Minibinder substitutions against a Bacillales receiver domain protein

The target is the cyclic-phosphate processing Receiver domain-containing protein from Bacillales.

Target sequence: MIHLYLDDYRRCPKGFKLARNADECLMALQLEEVDILSLDYDLGPSGVTGRDVVTQMINQGLFPREVYLHTSSMCGKKEMYELLYQHKPEYMILHNGPMPAKVAERIAEEYEGV

Starting binder sequence: NLEASLPPPGQRRVRRLRRGARRFGRALFRAFEKAREAGASEAEMKAIMNKSVAIVRRMLRGIRRTARALQ

Folding the sequences together gives this model.
């Protein structure tokens, strides 16, 4: 089981696996069991967004245990949240915001084995 | 759910095939990560990703064929 961070430019948090674009994120979701997924909306100049990733997650039934949305796009966050909320399985925990510092610190500590 | 419609021996066989596919998917993802850490070019990374997706799709098609044959 892995933690997955979708972002085209930010530094990946310690203990997370990086996906730089939608294709990498969807590949990781297809190939691995994902615990926490943190999504960005804006994924660079291609026009592909985090919303496109969410659409494909729903269409393919690819759901992690827990989702955070770390985008600064208010509209993008709203779109992703509403789509996931409407279609998510009961077990999936969905947050309407970024991962809190305490959660990120806990995962970083687990990764280091401290 | 095609697996759930099978009698128990068929369900066990399909589950075994899925576990094998999942193990192979993990290995493909690790290979992708290693290539990134080694500084592979964008073109090389795309090629690895395309091959990985093609392999997984092929495995999933094979599992579906097996499940249908067991019905």
């Amino acid at each position: 089981m892995i933690h997955l961070y979708l972002d085209d430019y930010r530094r990946c948090p310690k203990g997370f696996k990086l996906a730089r674009n939608a294709d990498e994120c969807l590949m990781a979701l297809q190939l691995e069991e994902v615990d926490i997924l943190s999504l960005d909306y804006d994924l660079g100049p291609s026009g592909v967004t985090g919303r496109d990733v969410v659409t494909q997650m729903i269409n393919q039934g690819l759901f992690p245990r827990e989702v955070y949305l770390h985008t600064s796009s208010m509209c993008g966050k709203k779109e992703m949240y509403e789509l996931l909320y409407q279609h998510k399985p009961e077990y999936m925990i969905l947050h309407n915001g970024p991962m809190p510092a305490k959660v990120a610190e806990r995962i970083a500590e687990e990764y280091e084995g401290v | 759910n095609l697996e759930a419609s099978l009698p128990p021996p068929g369900q066990r066989r399909v589950r075994r095939l899925r576990r094998g596919a999942r193990r192979f998917g993990r290995a493909l993802f690790r290979a992708f990560e290693k290539a990134r850490e080694a500084g592979a070019s964008e073109a090389e990374m795309k090629a690895i990703m395309n091959k990985s997706v093609a392999i997984v799709r092929r495995m999933l098609r094979g599992i579906r064929r097996t499940a249908r044959a067991l019905q």

All structures and outcomes here are computed: a model's assessment of the predicted interface, not a laboratory measurement, settles each verdict.

Trial 1. R30Q/M49R comes out behind the starting binder in the prediction. Binder R30, on helix 1, has no steady target contact, while M49, on helix 2, rests against target D23, E24 and M27. The variant cannot be placed confidently, so any cost of charging position 49 is only inferred. The starting binder remains the template.

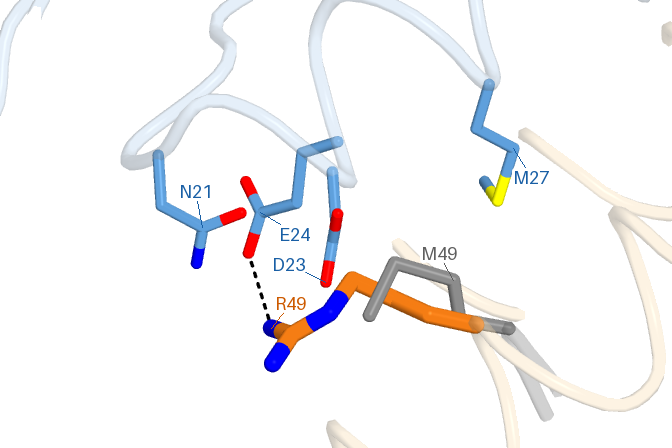
M49R near target N21, D23, E24 and M27, with the old side chain gray, the new one orange and target residues blue. The close-ups each come from a single predicted structure, whose polar contacts are dashed; some don't hold up in repeat predictions, and the text doesn't count them.

Trial 2. F24V/E42D is predicted to be strongly beneficial and becomes the template. Neither position 24 on helix 1 nor position 42 on helix 2 steadily touches the target, before or after. Elsewhere, binder R57 gains a hydrogen bond to target Q30. The smaller side chains may let the helices settle differently, but direct contacts do not explain so large a gain.

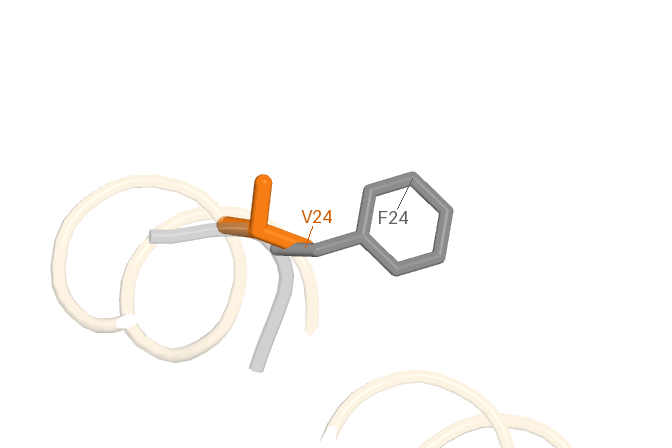
F24V, with no target residue close enough to be drawn.

Trial 3. R22T/E33Q falls far behind in the prediction. On helix 1 of the template, binder R22 forms a salt bridge with target E33, and binder E33 forms another with target K17. Neutral threonine and glutamine can make neither ion pair, which may be why the variant has no reliable placement.

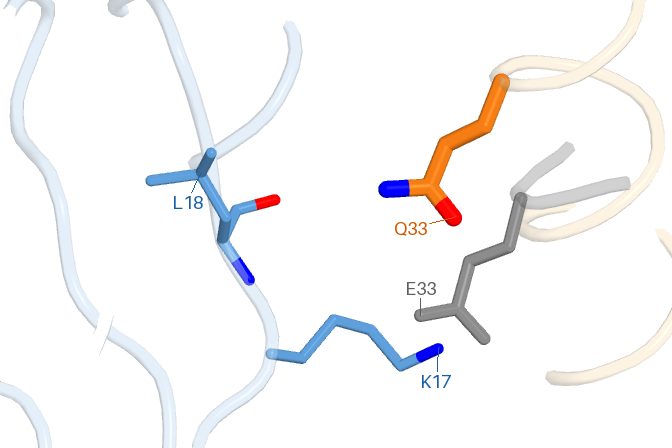
Binder E33Q with target K17 and L18.

Trial 4. S52T/R57D is predicted to be strongly deleterious. On helix 2, position 52 trades target L31 for M27, and the short D57 loses the hydrogen bonds arginine makes to target Q30 and Q60. Helix 1 is affected too: binder R22 loses its salt bridge to target E33, and F29 parts from target K17, suggesting a disturbance across the interface.

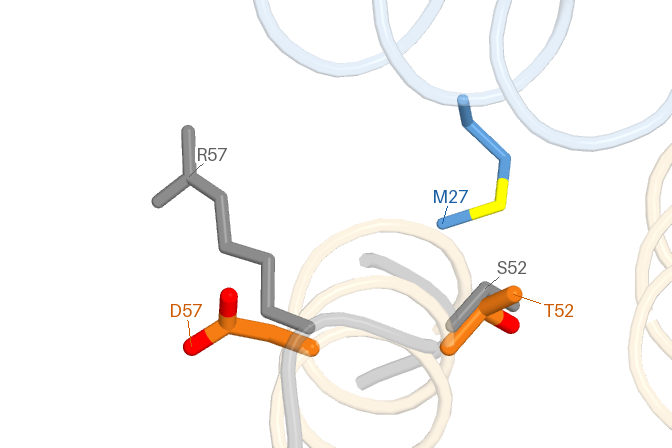
S52T/R57D with target M27, the template binder laid onto the variant's pose.

Trial 5. The prediction puts R26W/K46Q far behind the template. Binder R26, on helix 1, lies against target E32, and K46, on helix 2, grazes target D23. The variant's position is uncertain. Removing positive charge beside these acidic residues could hurt, as could fitting a bulky indole in place of a flexible arginine.

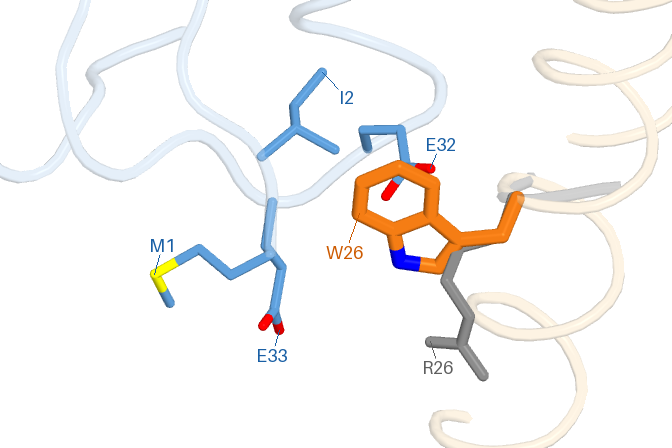
R26W with target M1, I2, E32 and E33, the variant laid onto the template's pose.

Trial 6. V14L/M49R is predicted to be deleterious. Position 14, on helix 1, makes no steady target contact either way. R49 keeps touching target D23 and M27 and adds a salt bridge to D23, but leaves E24. Binder R36 also loses its packing against target R20, and R57 its hydrogen bond to target Q30. M49R now trails with two different partners, which suggests that arginine fits poorly here despite its complementary charge.

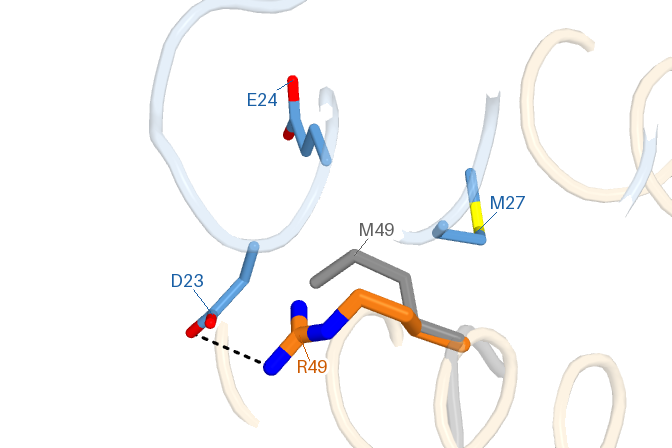
M49R with target D23, E24 and M27.

Trial 7. R22H/F32Y comes out behind in the prediction. On helix 1, H22 touches target E32 and E33 and hydrogen-bonds to the L31 backbone, but lacks arginine's salt bridge to target E33. Y32 retains the ring's contacts with target E24 and M27 and adds a hydrogen bond to E24. The new hydrogen bonds may not repay the lost ion pair or the cost of shielding polar groups from water.

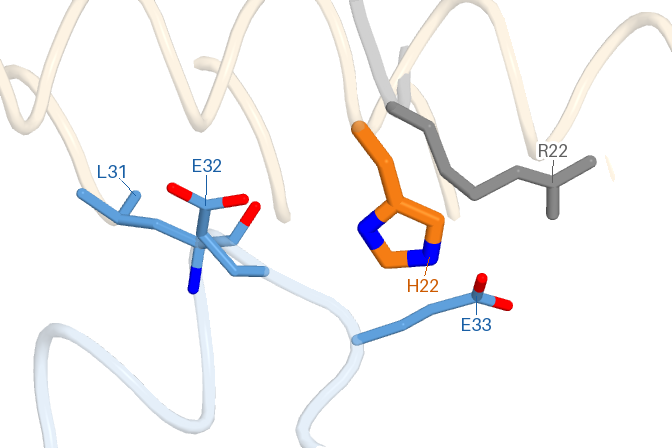
R22H with target L31, E32 and E33.

Trial 8. L28F/V53R is strongly deleterious in the prediction. Binder L28, on helix 1, only brushes target L31, whereas V53, on helix 2, sits against target M27 and Q30. No dependable arrangement emerges for the variant. A long, charged arginine probably fits badly in valine's place, though the larger ring at 28 could also contribute.

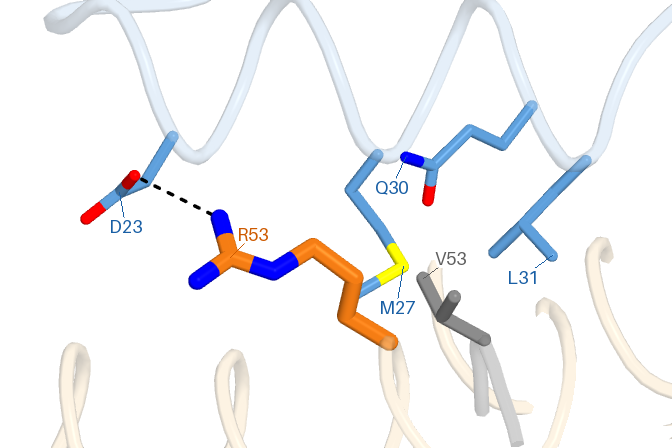
V53R with target D23, M27, Q30 and L31.

Trial 9. R36E/V53M lands far behind in the prediction. Binder R36, on helix 1, hydrogen-bonds to the target L18 backbone, forms a salt bridge with target E24 and lies against target R20 despite their like charges. Glutamate cannot donate that hydrogen bond and would be expected to repel E24, while M53 may crowd target M27 and Q30. The variant is too uncertainly placed to check either idea.

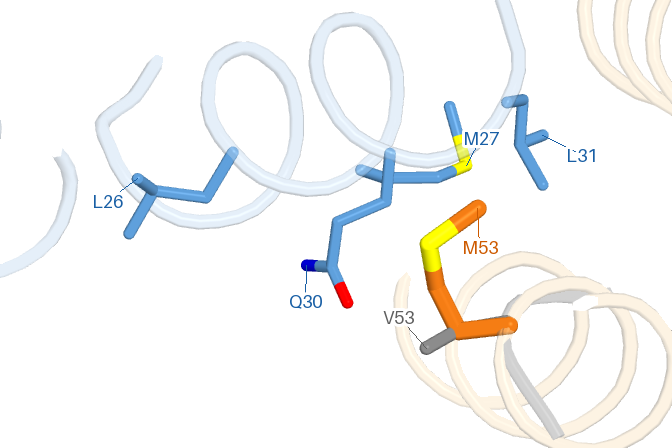
V53M with target L26, M27, Q30 and L31, the variant laid onto the template's pose.

Trial 10. G25W/L28V is predicted to be deleterious by a wide margin. In the template, both helix 1 positions just skim target L31. W25 presses against target A28 and L31, V28 has no steady contact, and the binder sits differently on the target. The indole likely takes up space that glycine leaves free for a close approach.

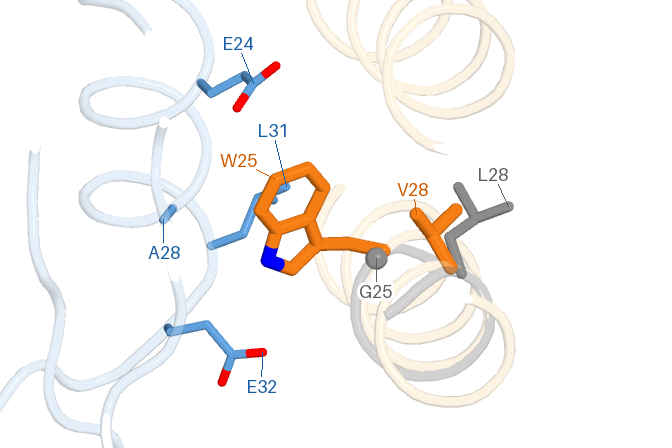
G25W/L28V with target E24, A28, L31 and E32, the template binder laid onto the variant's pose.

Trial 11. With R22K/F32H, the binder comes out far behind in the prediction. Lysine keeps the charge that pairs with target E33 but has less reach than arginine. Histidine offers a smaller, more polar ring where F32 meets target E24 and M27. Either could be responsible, and the variant yields no trustworthy contacts to compare.

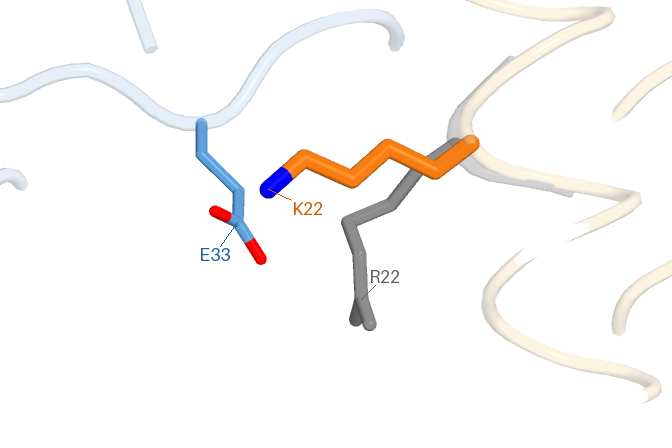
R22K with target E33, the variant laid onto the template's pose.

Trial 12. F32W/M45L comes out ahead in the prediction, and both substitutions join F24V/E42D in the template. W32 meets the same target E24 and M27 as phenylalanine, and its broader ring may cover their nonpolar portions more fully. On helix 2, L45 lightly touches target R20, whereas methionine has no steady contact. The gain belongs to the pair, since neither is tested alone.

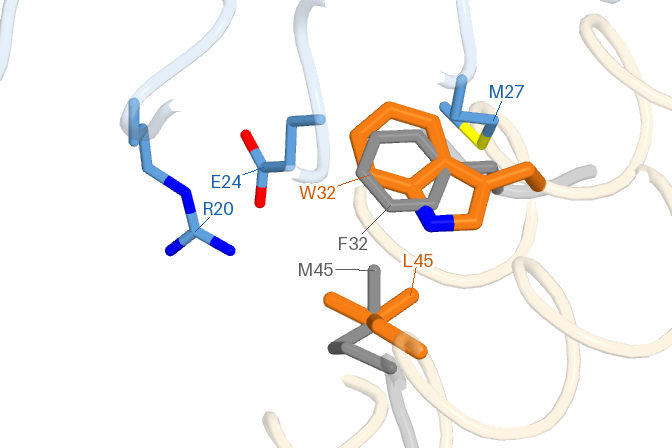
F32W/M45L with target R20, E24 and M27.

Trial 13. D42E/V53M is predicted to be deleterious. In the current template, binder D42 forms a salt bridge with target R20, and glutamate preserves it. M53 likewise keeps valine's neighbors, target M27 and Q30. The longer side chains may fit less comfortably, but the unchanged contacts do not explain the loss.

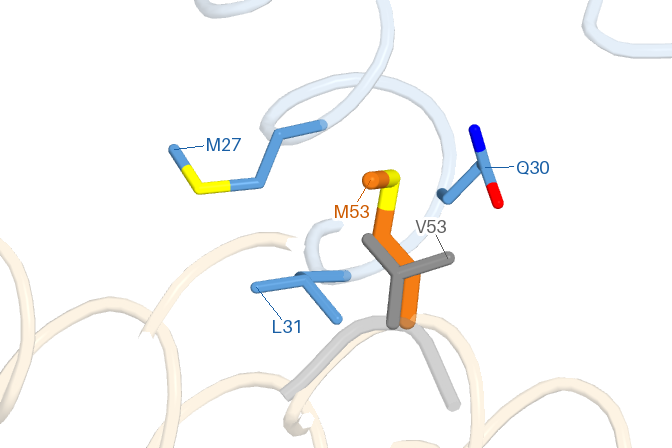
V53M with target M27, Q30 and L31.

Trial 14. The prediction places G25N/V53L far behind. Asparagine adds a polar side chain where binder G25 approaches target L31, and leucine adds bulk against target M27 and Q30. Crowding at either site would agree with earlier enlargements there, although the variant has no reliably modelled complex.

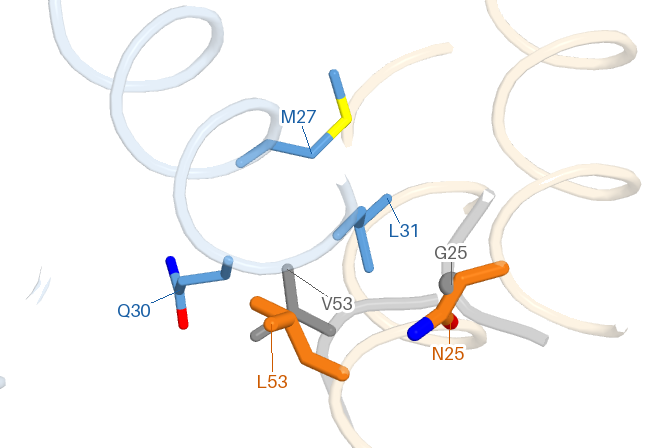
G25N/V53L with target M27, Q30 and L31, the variant laid onto the template's pose.

Trial 15. V53N/V56E is predicted to be strongly deleterious. These valines lie a turn apart on helix 2, V53 against target M27 and Q30 and V56 against target L31. An amide and a carboxylate are probably poor partners for this largely nonpolar patch, and the variant's placement becomes uncertain.

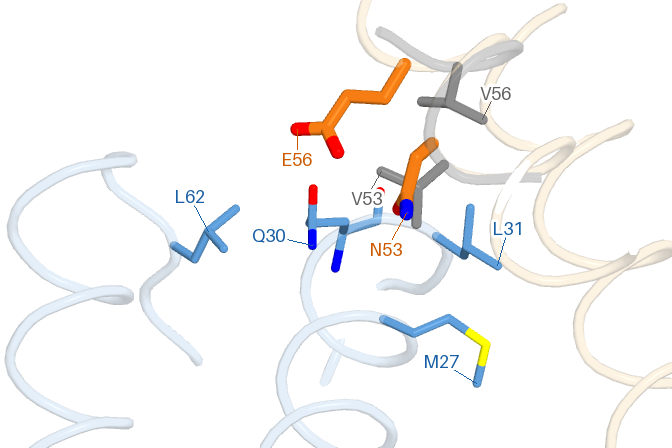
V53N/V56E with target M27, Q30, L31 and L62, the variant laid onto the template's pose.

Trial 16. R26A/D42N is predicted to be neutral, and the template stays. Binder R26 rests on target E32 and shares a backbone-to-backbone hydrogen bond with target L31, whereas alanine only grazes both. N42 gives up the salt bridge to target R20. These interactions appear dispensable, so lost charge at position 26 is unlikely to explain trial 5 by itself.

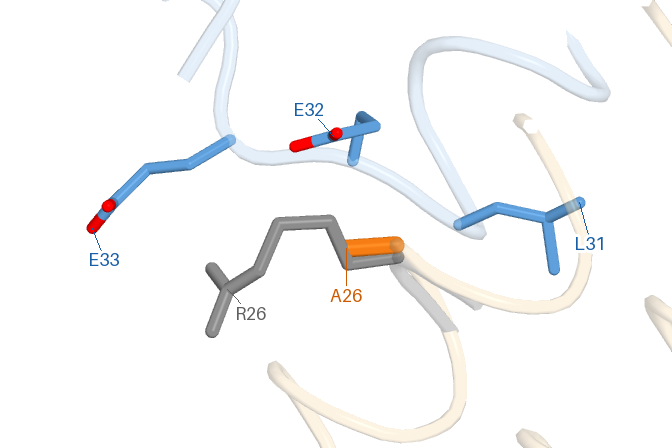
R26A with target L31, E32 and E33.

Trial 17. F29Y/M49E comes out about level in the prediction and is not carried forward. On helix 1, Y29 keeps phenylalanine's contacts with target I2, K17, M27, A28, L31 and E32. E49 still touches target M27, but stops packing against D23 and E24 and brings a like charge near E24. Binder K46 gains a salt bridge to target D23, while R57 loses its hydrogen bond to target Q30. Gains and losses may cancel.

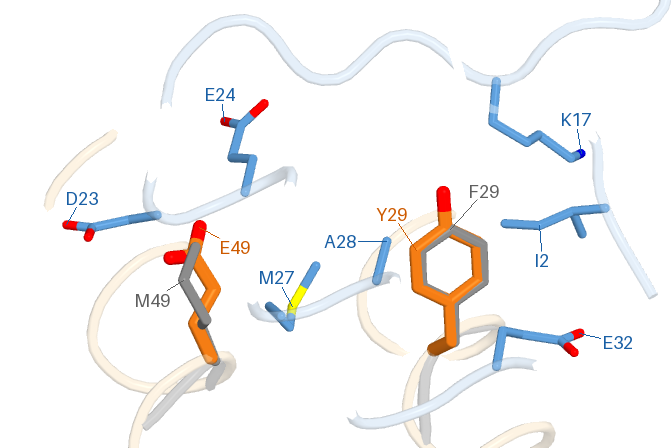
F29Y/M49E with target I2, K17, D23, E24, M27, A28 and E32.

Trial 18. G25F/R36I comes out far behind in the prediction. F25 lies against target K17, M27, A28 and L31, with the binder in a different orientation. I36 has no steady contact, losing arginine's links to target L18, R20 and E24. As in trial 10, a large ring at 25 may displace the helix, here with a polar anchor removed as well.

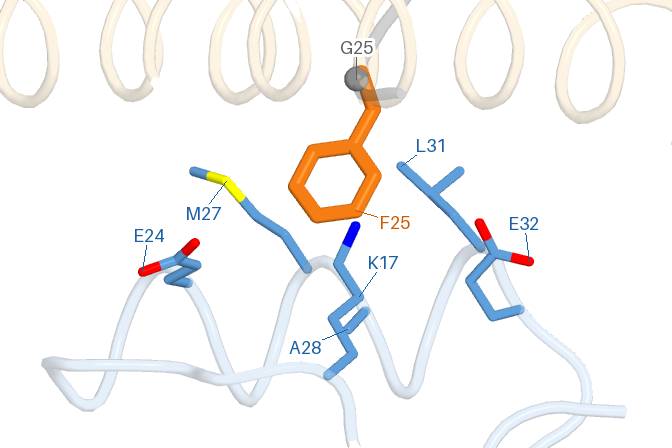
G25F with target K17, E24, M27, A28, L31 and E32, the template binder laid onto the variant's pose.

The best design is the template from trial 12, carrying F24V/F32W/E42D/M45L. It comes out far ahead of the start in the prediction, with a confidently modelled interface.

Final binder sequence: NLEASLPPPGQRRVRRLRRGARRVGRALFRAWEKAREAGASDAELKAIMNKSVAIVRRMLRGIRRTARALQ

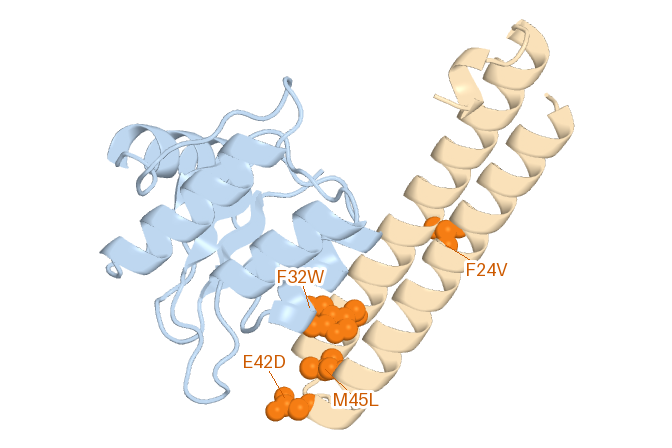
The whole final complex, target pale blue and binder pale orange, with side chains that differ from the start as orange spheres.

The predictions favor a nonpolar center over target M27, A28 and L31. Binder helix 1 supplies aromatic rings: phenylalanine at 29, where tyrosine also appears tolerated, and tryptophan at 32, favored together with L45. Helix 2 supplies M49 and the compact S52, V53 and V56. The pair V24 and D42 is also favored, for reasons the contacts leave unclear.

Around that center, the favored designs pair binder R22 with target E33, binder E33 with target K17, binder R36 with target E24 and the L18 backbone, and binder R57 with target Q30 and Q60. The contacts of binder R26 and D42 seem to matter less.

The predictions disfavor replacing binder G25 with larger residues, enlarging V53, making V53 and V56 polar, placing arginine at 49, and replacing the charged residues at 22, 33, 36 and 57. Because the substitutions come in pairs, each single-position preference remains an inference.